The starting design was an antibody Fv modelled against acyl carrier protein from Enterobacterales, with its binding loops spread over a largely helical, acidic face of the target. All structures and binding outcomes described here came from computation, and none was measured.

Target sequence: MDKLKELLTEVFGVPENNIQDNKSLELIGLDSISIVEFQIEIERAFKIDEGKLALVNQDTLNTIKERVKVLQNV

Starting design: VH: EVQLVQSGAEVKKPGSSVKVSCKASGGTSIYYLISWVRQAPGQGLEWMGAILPPDGGTNYAQKFQGRVTITADESTSTAYMELSSLRSEDTAVYYCARLDFYRKALDYWGQGTLVTVSS VL: NFMLTQPHSVSESPGKTVTISCTRSSGSIKYNPIQWYQQRPGSAPTTVIYEGDKRASGVPDRFSGSIDSSSNSASLTISGLKTEDEADYYCQSSDLRTQTGIFGGGTKLTVL

Structure prediction before any mutation:
């Protein structure tokens, strides 16, 4: 199951139809504060060291998934 | 060590505005907000809003939407809270506090600023 | 929106144990754990517990926090009560959907 989509819908209240894998976090509907909170929930869920995920508003679910894979192997 | 120092007490008339400053010193983390919380005499704590200083992104409590403006000057490490259209009910001590995103807690609090609204 | 409900006051004798409850009306405390703050008269609040059960730096280990997900509530427990523990205690949580911070109404602890 896609944990990122679960967080967006269940925790951040983003409508499922506004979520697409190549859509930026800004266009998905996250503001700058929400993006930091989303980063932290992802870091916790995937056991990534604090601050390493370094999300920006142009990130997409696809770029985030790739970055998580890289960070988990180190 | 983080310290938050606020501007001094103010006496205001109804209908005017007040702008309270909060200067942060120490600390180097970028994962924190400056939050504003007020406390009317004999009452509890009431969250007003917050700012992410590097970015300037803000969020406000619905009760204060349209009357409160929170800003930050990164060059001076100072956040500001401005409350307009003051009423006697706005008489309170206004605190700034730093939210640590990872702890989800207000770790450091300013000393408080008394704002008295009287005619 | 949600509310945090605390008792208005609690009292207990020195050396005894007191528990202060905080119940969240809607939305799970699992993703928005409860924080606890102590406020002595005339002073700014200070953090006692964060993330439901973690003590802030300098807080004695006689202060403990717990979460009960089934009742959507948290508790602050103070054992070995001292007169210096007499203060107001506030619980706090957030709503990531609306990004609002909410405080409970506060609990006045009297140590008799």
């Amino acid at each position: 199951m896609d944990k990122l989509k679960e967080l967006l819908t269940e925790v951040f209240g983003v409508p499922e139809n506004n979520i697409q894998d190549n859509k930026s976090l800004e266009l998905i509907g996250l503001d700058s504060i929400s993006i930091v909170e989303f980063q932290i929930e992802i870091e916790r869920a995937f056991k990534i060291d604090e601050g390493k995920l370094a999300l920006v508003n142009q990130d997409t679910l696809n770029t985030i998934k790739e970055r998580v894979k890289v960070l988990q192997n180190v | 060590e983080v310290q938050l120092v606020q501007s001094g007490a103010e006496v205001k008339k109804p209908g005017s505005s007040v702008k309270v400053s909060c200067k942060a010193s120490g600390g180097t983390s970028i994962y924190y907000l400056i939050s504003w919380v007020r406390q009317a005499p004999g009452q509890g704590l009431e969250w007003m809003g917050a700012i992410l200083p590097p970015d300037g992104g803000t969020n406000y409590a619905q009760k204060f939407q349209g009357r409160v403006t929170i800003t930050a000057d990164e060059s001076t490490s100072t956040a500001y809270m401005e409350l307009s259209s003051l009423r006697s009910e706005d008489t309170a001590v206004y605190y700034c506090a730093r939210l640590d995103f990872y702890r989800k807690a207000l770790d450091y609090w300013g000393q408080g600023t008394l704002v008295t609204v009287s005619s | 929106n949600f509310m945090l409900t605390q008792p208005h006051s609690v009292s207990e004798s020195p050396g005894k144990t007191v528990t202060i409850s905080c119940t969240r009306s809607s939305g799970s405390i699992k993703y928005n754990p409860i924080q606890w703050y102590q406020q002595r008269p005339g002073s700014a609040p200070t953090t006692v517990i964060y993330e439901g059960d973690k003590r802030a730096s300098g807080v004695p280990d006689r202060f403990s926090g717990s979460i009960d997900s089934s009742s959507n509530s948290a508790s602050l427990t103070i054992s070995g009560l001292k007169t210096e523990d007499e203060a107001d205690y506030y619980c706090q949580s957030s709503d990531l959907r609306t990004q609002t911070g909410i405080f409970g109404g506060g609990t006045k602890l009297t140590v008799l």

Antibody residues carry H: for the heavy chain or L: for the light chain, and residues without a prefix belong to the target. Numbering is sequential along each chain and follows no antibody scheme.

The heavy chain covered a hydrophobic strip formed by Ile33, Val36 and Ile40, with H:Phe101 lying along it and H:Tyr102 reaching toward Glu43 and Glu50. The light chain rested on Leu7, Val11 and Phe12 and extended to Asp31. Salt bridges joined H:Lys104 to Glu41 and L:Glu51 to Arg44. Each trial was compared with its parent, the best design up to that point.

Trial 1 made L:Q99K in CDR-L3, and the modelled interaction got stronger. The glutamine had hydrogen-bonded to Asp31 and Ser34 and leaned on Ile33. Lysine traded these contacts for packing and a salt bridge with Asp31, suggesting that a charged partner suited this acidic loop residue. The mutation was kept.

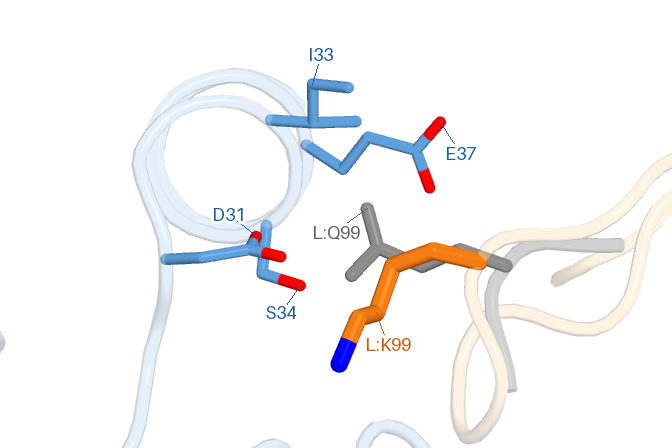
L:Q99K is shown with the old side chain in gray, the new one in orange, and target residues Asp31, Ile33, Ser34 and Glu37 in blue. Here and below, any dashes link polar atoms that lie close in one sampled model; the discussion ignores those that don't recur across predictions.

Trial 2 combined H:L99F with L:L96R and was predicted to boost binding. In CDR-L3, arginine preserved the leucine's packing against Val11, Phe12 and Glu37 while adding salt bridges to Glu37 and Glu41. Its long stem and charged tip plausibly suited a hydrophobic patch bordered by acids. Neither residue at H:99 in CDR-H3 made lasting contact with the target, while elsewhere H:Asn59 gained a hydrogen bond to Asp31. The effects of the two mutations were not separated, and both passed into the new parent.

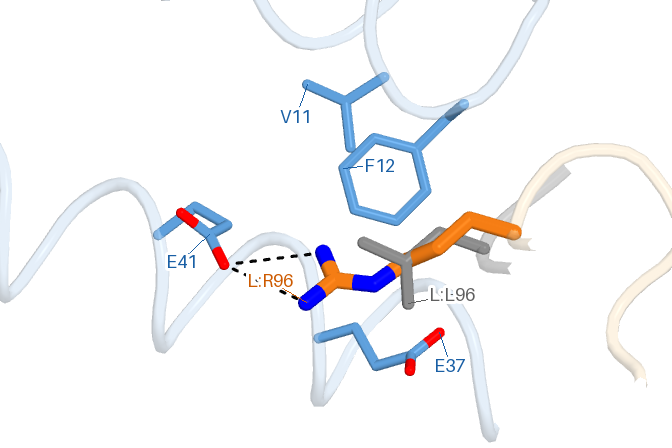
L:L96R is shown with target residues Val11, Phe12, Glu37 and Glu41.

In trial 3, H:L52R and H:F101R made the modelled interface deteriorate sharply. H:Arg101 formed a salt bridge with Glu37 and still met Ile40, but lost the ring's packing on Ile33 and Val36. In CDR-H2, H:Arg52 retained Ile33 but let go of Ser32. The antibody also shifted on the target, separating H:Leu33 from Ile33. Charge over the hydrophobic strip may have been costly, though neither mutation could be blamed alone. Both were dropped.

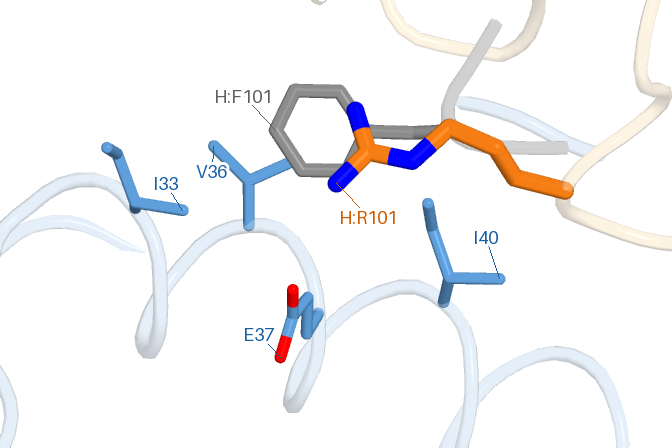
H:F101R is shown with target residues Ile33, Val36, Glu37 and Ile40.

Trial 4 paired H:N59Y with L:E51K, and the modelled interaction got weaker. The tyrosine in CDR-H2 maintained the hydrogen bond to Asp31 and added packing there and on Ile33. In CDR-L2, however, lysine replaced the salt bridge to Arg44 with a close approach of like charges. That repulsion was a likely cause, although it was not tested alone. The parent stayed.

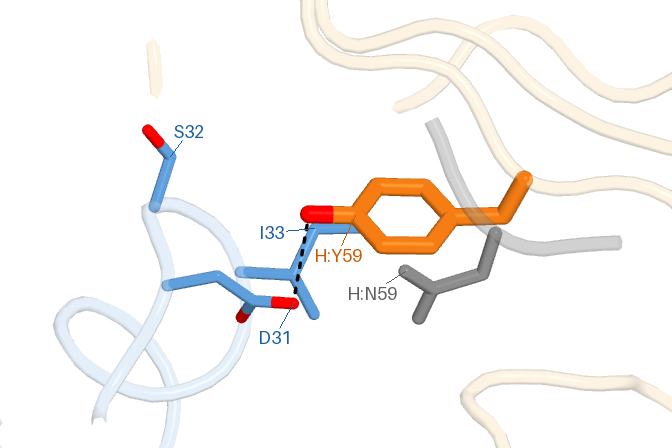
H:N59Y is shown with target residues Asp31, Ser32 and Ile33.

Trial 5, H:G57R in CDR-H2, was predicted to diminish binding. Glycine had only grazed Ser32 and Ile33, whereas arginine lay against Ile33 and formed a salt bridge with Asp31. Meanwhile, hydrogen bonds from H:Asn59 to Asp31 and from L:Arg97 to the Glu10 backbone disappeared. A new salt bridge thus did not guarantee a net gain, and the mutation was discarded.

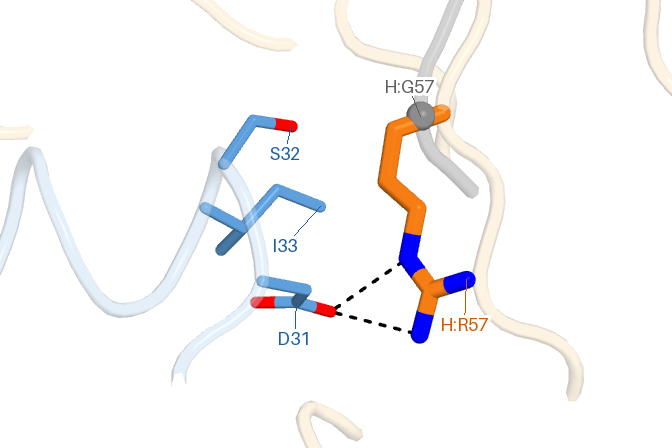
H:G57R is shown with target residues Asp31, Ser32 and Ile33.

With H:Y102R in trial 6, the modelled interaction got much weaker. This CDR-H3 tyrosine had packed against Ile40 and Glu50 and hydrogen-bonded to Glu43 and the Gly51 backbone. Arginine kept the main-chain hydrogen bond to Arg44 and paired with Glu50, but gave up Ile40, Glu43 and Gly51. The salt bridge apparently could not replace a ring that offered both packing and hydrogen bonding, so tyrosine was retained.

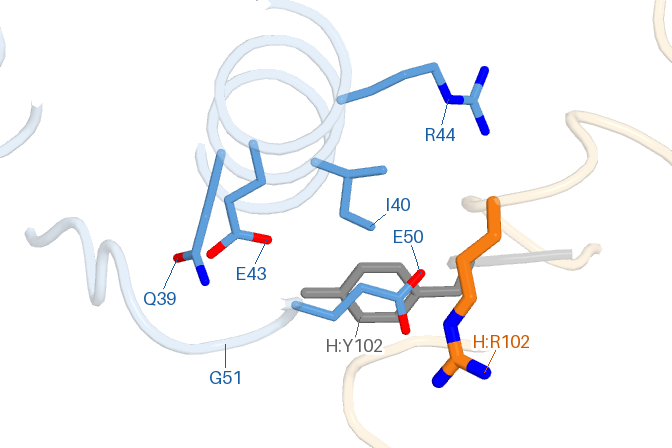
H:Y102R is shown with target residues including Ile40, Glu43, Arg44, Glu50 and Gly51.

Trial 7 introduced H:L52S and H:D55N, and the modelled interface deteriorated greatly. Leucine had rested on Ser32 and Ile33, and aspartate had hydrogen-bonded to Ser32. Their replacements scarcely reached the target, and H:Asn59 lost its bond to Asp31. Together the mutations seemed to loosen the hold of CDR-H2 on the start of this helix, and neither was kept.

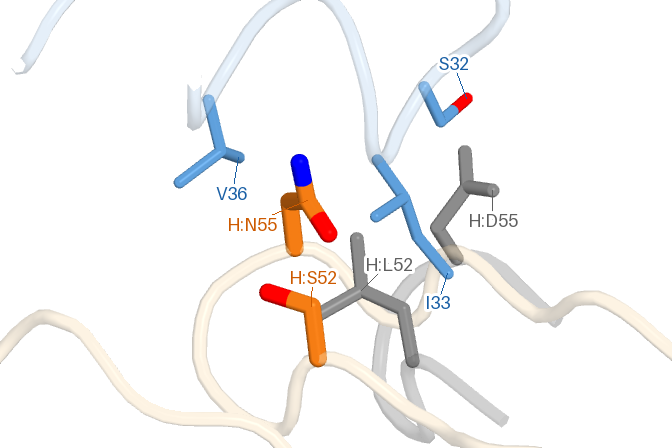
H:L52S and H:D55N are shown with target residues Ser32, Ile33 and Val36.

In trial 8, H:N59D left predicted binding about the same. The hydrogen bond to Asp31 gave way to neighbouring negative charges, and L:Arg96 lost its salt bridge to Glu41. A new hydrogen bond from L:Tyr31 to Glu6 and a salt bridge from L:Arg97 to Glu10 may have compensated. The parent was unchanged.

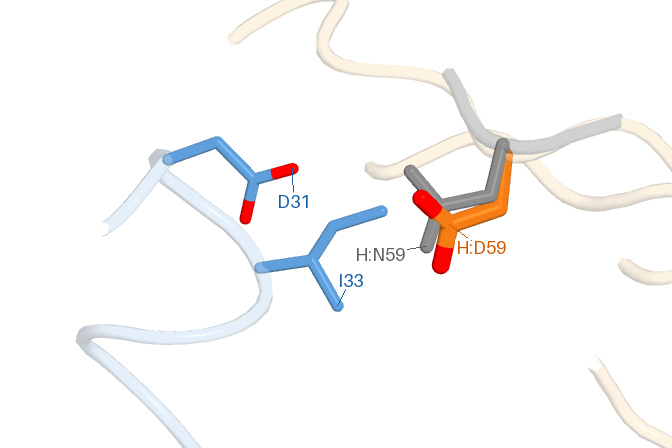
H:N59D is shown with target residues Asp31 and Ile33.

Trial 9 made H:F101M in CDR-H3, and the modelled interface improved. Phenylalanine had touched Ile33, Val36, Glu37 and Ile40, whereas methionine settled on Val36 alone, and H:Leu52 lost its packing on Ser32. These contacts did not explain the gain, though a slimmer, flexible side chain may have fitted with less strain. This design became the parent.

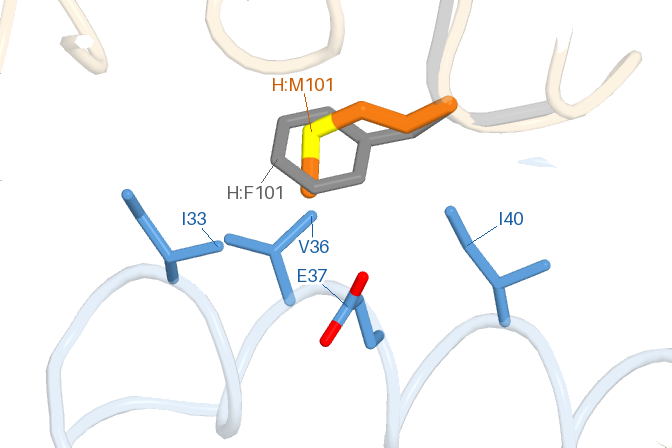
H:F101M is shown with target residues Ile33, Val36, Glu37 and Ile40.

Trial 10 combined H:N59Q and L:R96H, and the modelled interaction held roughly steady. Glutamine preserved the hydrogen bond to Asp31 and also reached Ile33. Histidine still covered Val11, Phe12 and Glu37, with a hydrogen bond to Glu37 in place of the salt bridge to Glu41. That bridge therefore seemed replaceable, at least in this pairing. Neither mutation was carried forward.

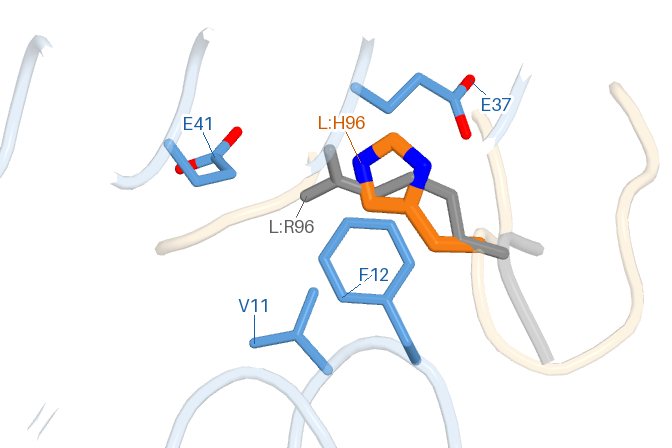
L:R96H is shown with target residues Val11, Phe12, Glu37 and Glu41.

H:M101Y, in trial 11, was predicted to diminish binding severely. Tyrosine extended the packing from Val36 to Glu37 and Ile40, while H:Asn59 lost its bond to Asp31. As with phenylalanine, broader contact did not beat methionine. A rigid ring may have fitted poorly, with the hydroxyl adding a cost on burial. Methionine stayed.

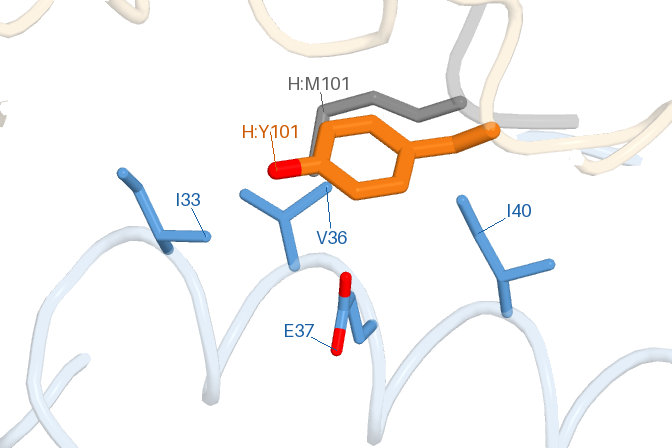
H:M101Y is shown with target residues Ile33, Val36, Glu37 and Ile40.

Trial 12 introduced H:Y102G, and the modelled interaction became far weaker. Only the main-chain hydrogen bond to Arg44 survived at this position. Losing the contacts with Ile40, Glu43, Glu50 and Gly51 pointed again to the value of the tyrosine side chain, and the mutation was rejected.

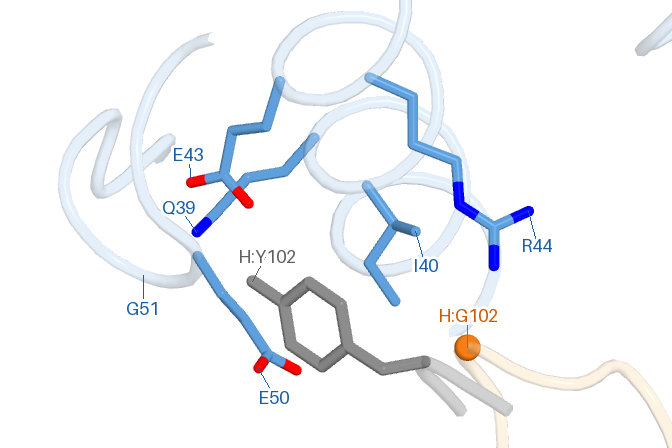
H:Y102G is shown with target residues including Ile40, Glu43, Arg44, Glu50 and Gly51.

In trial 13, H:G57K made little difference to predicted binding. Like arginine before it, lysine reached Ile33 and formed a salt bridge with Asp31, while the same hydrogen bonds from H:Asn59 and L:Arg97 were lost. The contacts did not show why lysine was better tolerated, and the two trials had different parents. Glycine remained.

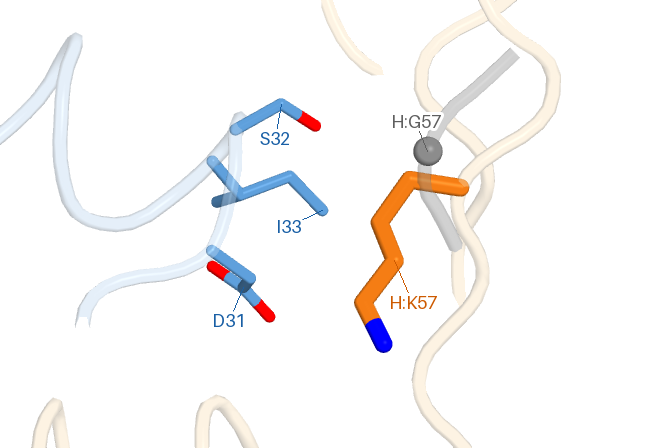
H:G57K is shown with target residues Asp31, Ser32 and Ile33.

Trial 14 joined H:G57K with H:Y102G, and the modelled interface deteriorated steeply. Lysine again paired with Asp31, while glycine held only the main-chain bond to Arg44. Given how each mutation had fared alone on this parent, removal of the tyrosine most likely drove the decline. The pair was set aside.

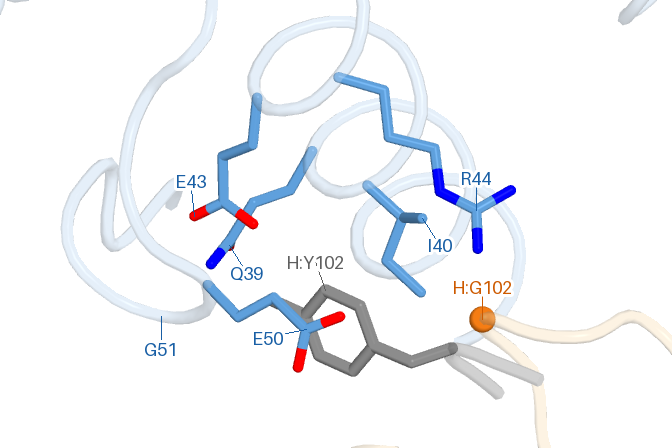
H:Y102G is shown with target residues Gln39, Ile40, Glu43, Arg44, Glu50 and Gly51.

With H:D55Q in trial 15, the modelled interaction was essentially unchanged. Glutamine rested against Ser32 without the aspartate's hydrogen bond, and H:Asn59 lost its bond to Asp31. This tolerance hinted that H:L52S had been the more damaging change in trial 7, although asparagine and glutamine need not behave alike. The parent was retained.

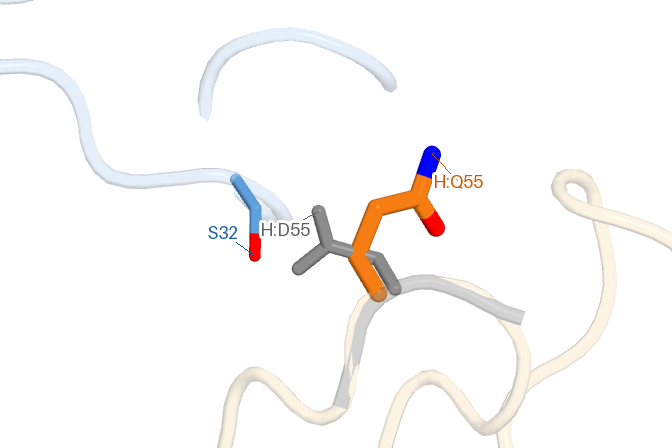
H:D55Q is shown with target residue Ser32.

Trial 16, H:I30V in CDR-H1, left the modelled interface about as favorable as before. Both side chains merely brushed Val36, so shortening this peripheral residue probably removed little of use. The mutation was not adopted.

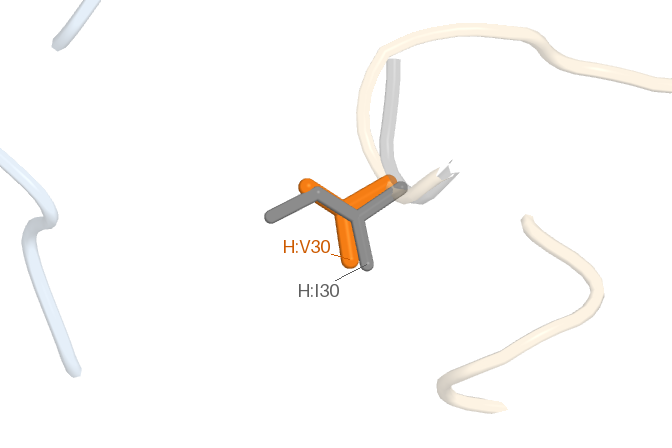
H:I30V is shown with no target residue near enough to be drawn.

The best design overall came from trial 9 and carried L:Q99K, H:L99F, L:L96R and H:F101M. Its interface was predicted with confidence, and its modelled interaction was far stronger than that of the starting design.

Final design: VH: EVQLVQSGAEVKKPGSSVKVSCKASGGTSIYYLISWVRQAPGQGLEWMGAILPPDGGTNYAQKFQGRVTITADESTSTAYMELSSLRSEDTAVYYCARFDMYRKALDYWGQGTLVTVSS VL: NFMLTQPHSVSESPGKTVTISCTRSSGSIKYNPIQWYQQRPGSAPTTVIYEGDKRASGVPDRFSGSIDSSSNSASLTISGLKTEDEADYYCQSSDRRTKTGIFGGGTKLTVL

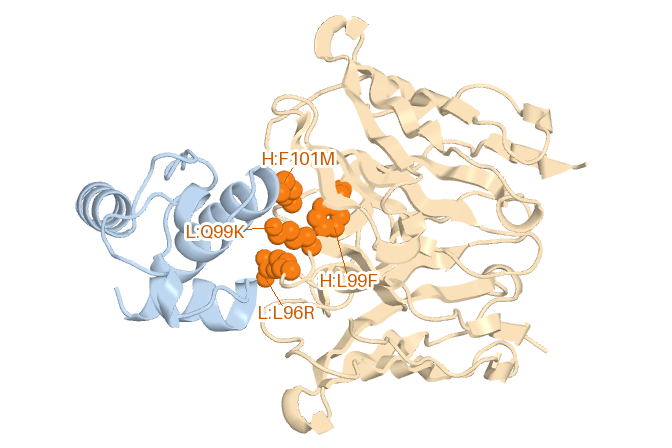
The whole final complex is shown with the target in pale blue, the binder in pale orange, and the side chains that differ from the start as orange spheres.

Against this target, the predictions favored hydrophobic cover for the central strip and selectively placed positive charges along its acidic border. Tyrosine at H:102 combined packing on Ile40 with hydrogen bonds to Glu43 and Gly51, and neither arginine nor glycine could replace it. Flexible methionine at H:101, against Val36, was preferred to either aromatic residue tried, while H:Leu33 and H:Leu52 covered Ile33. On the light chain, the favored residues were lysine at L:99 facing Asp31 and, at L:96, a side chain such as arginine that could cover Val11 and Phe12 while bonding to a nearby glutamate. H:30, H:55 and H:59 tolerated modest changes.

The predictions argued against removing H:Tyr102, placing tyrosine at H:101, or adding positive charge simply because the target was acidic, as with arginine at H:57. Paired mutations also cautioned, less conclusively, against putting arginines over the hydrophobic strip, shrinking H:Leu52, or reversing the negative charge that L:Glu51 presented to Arg44.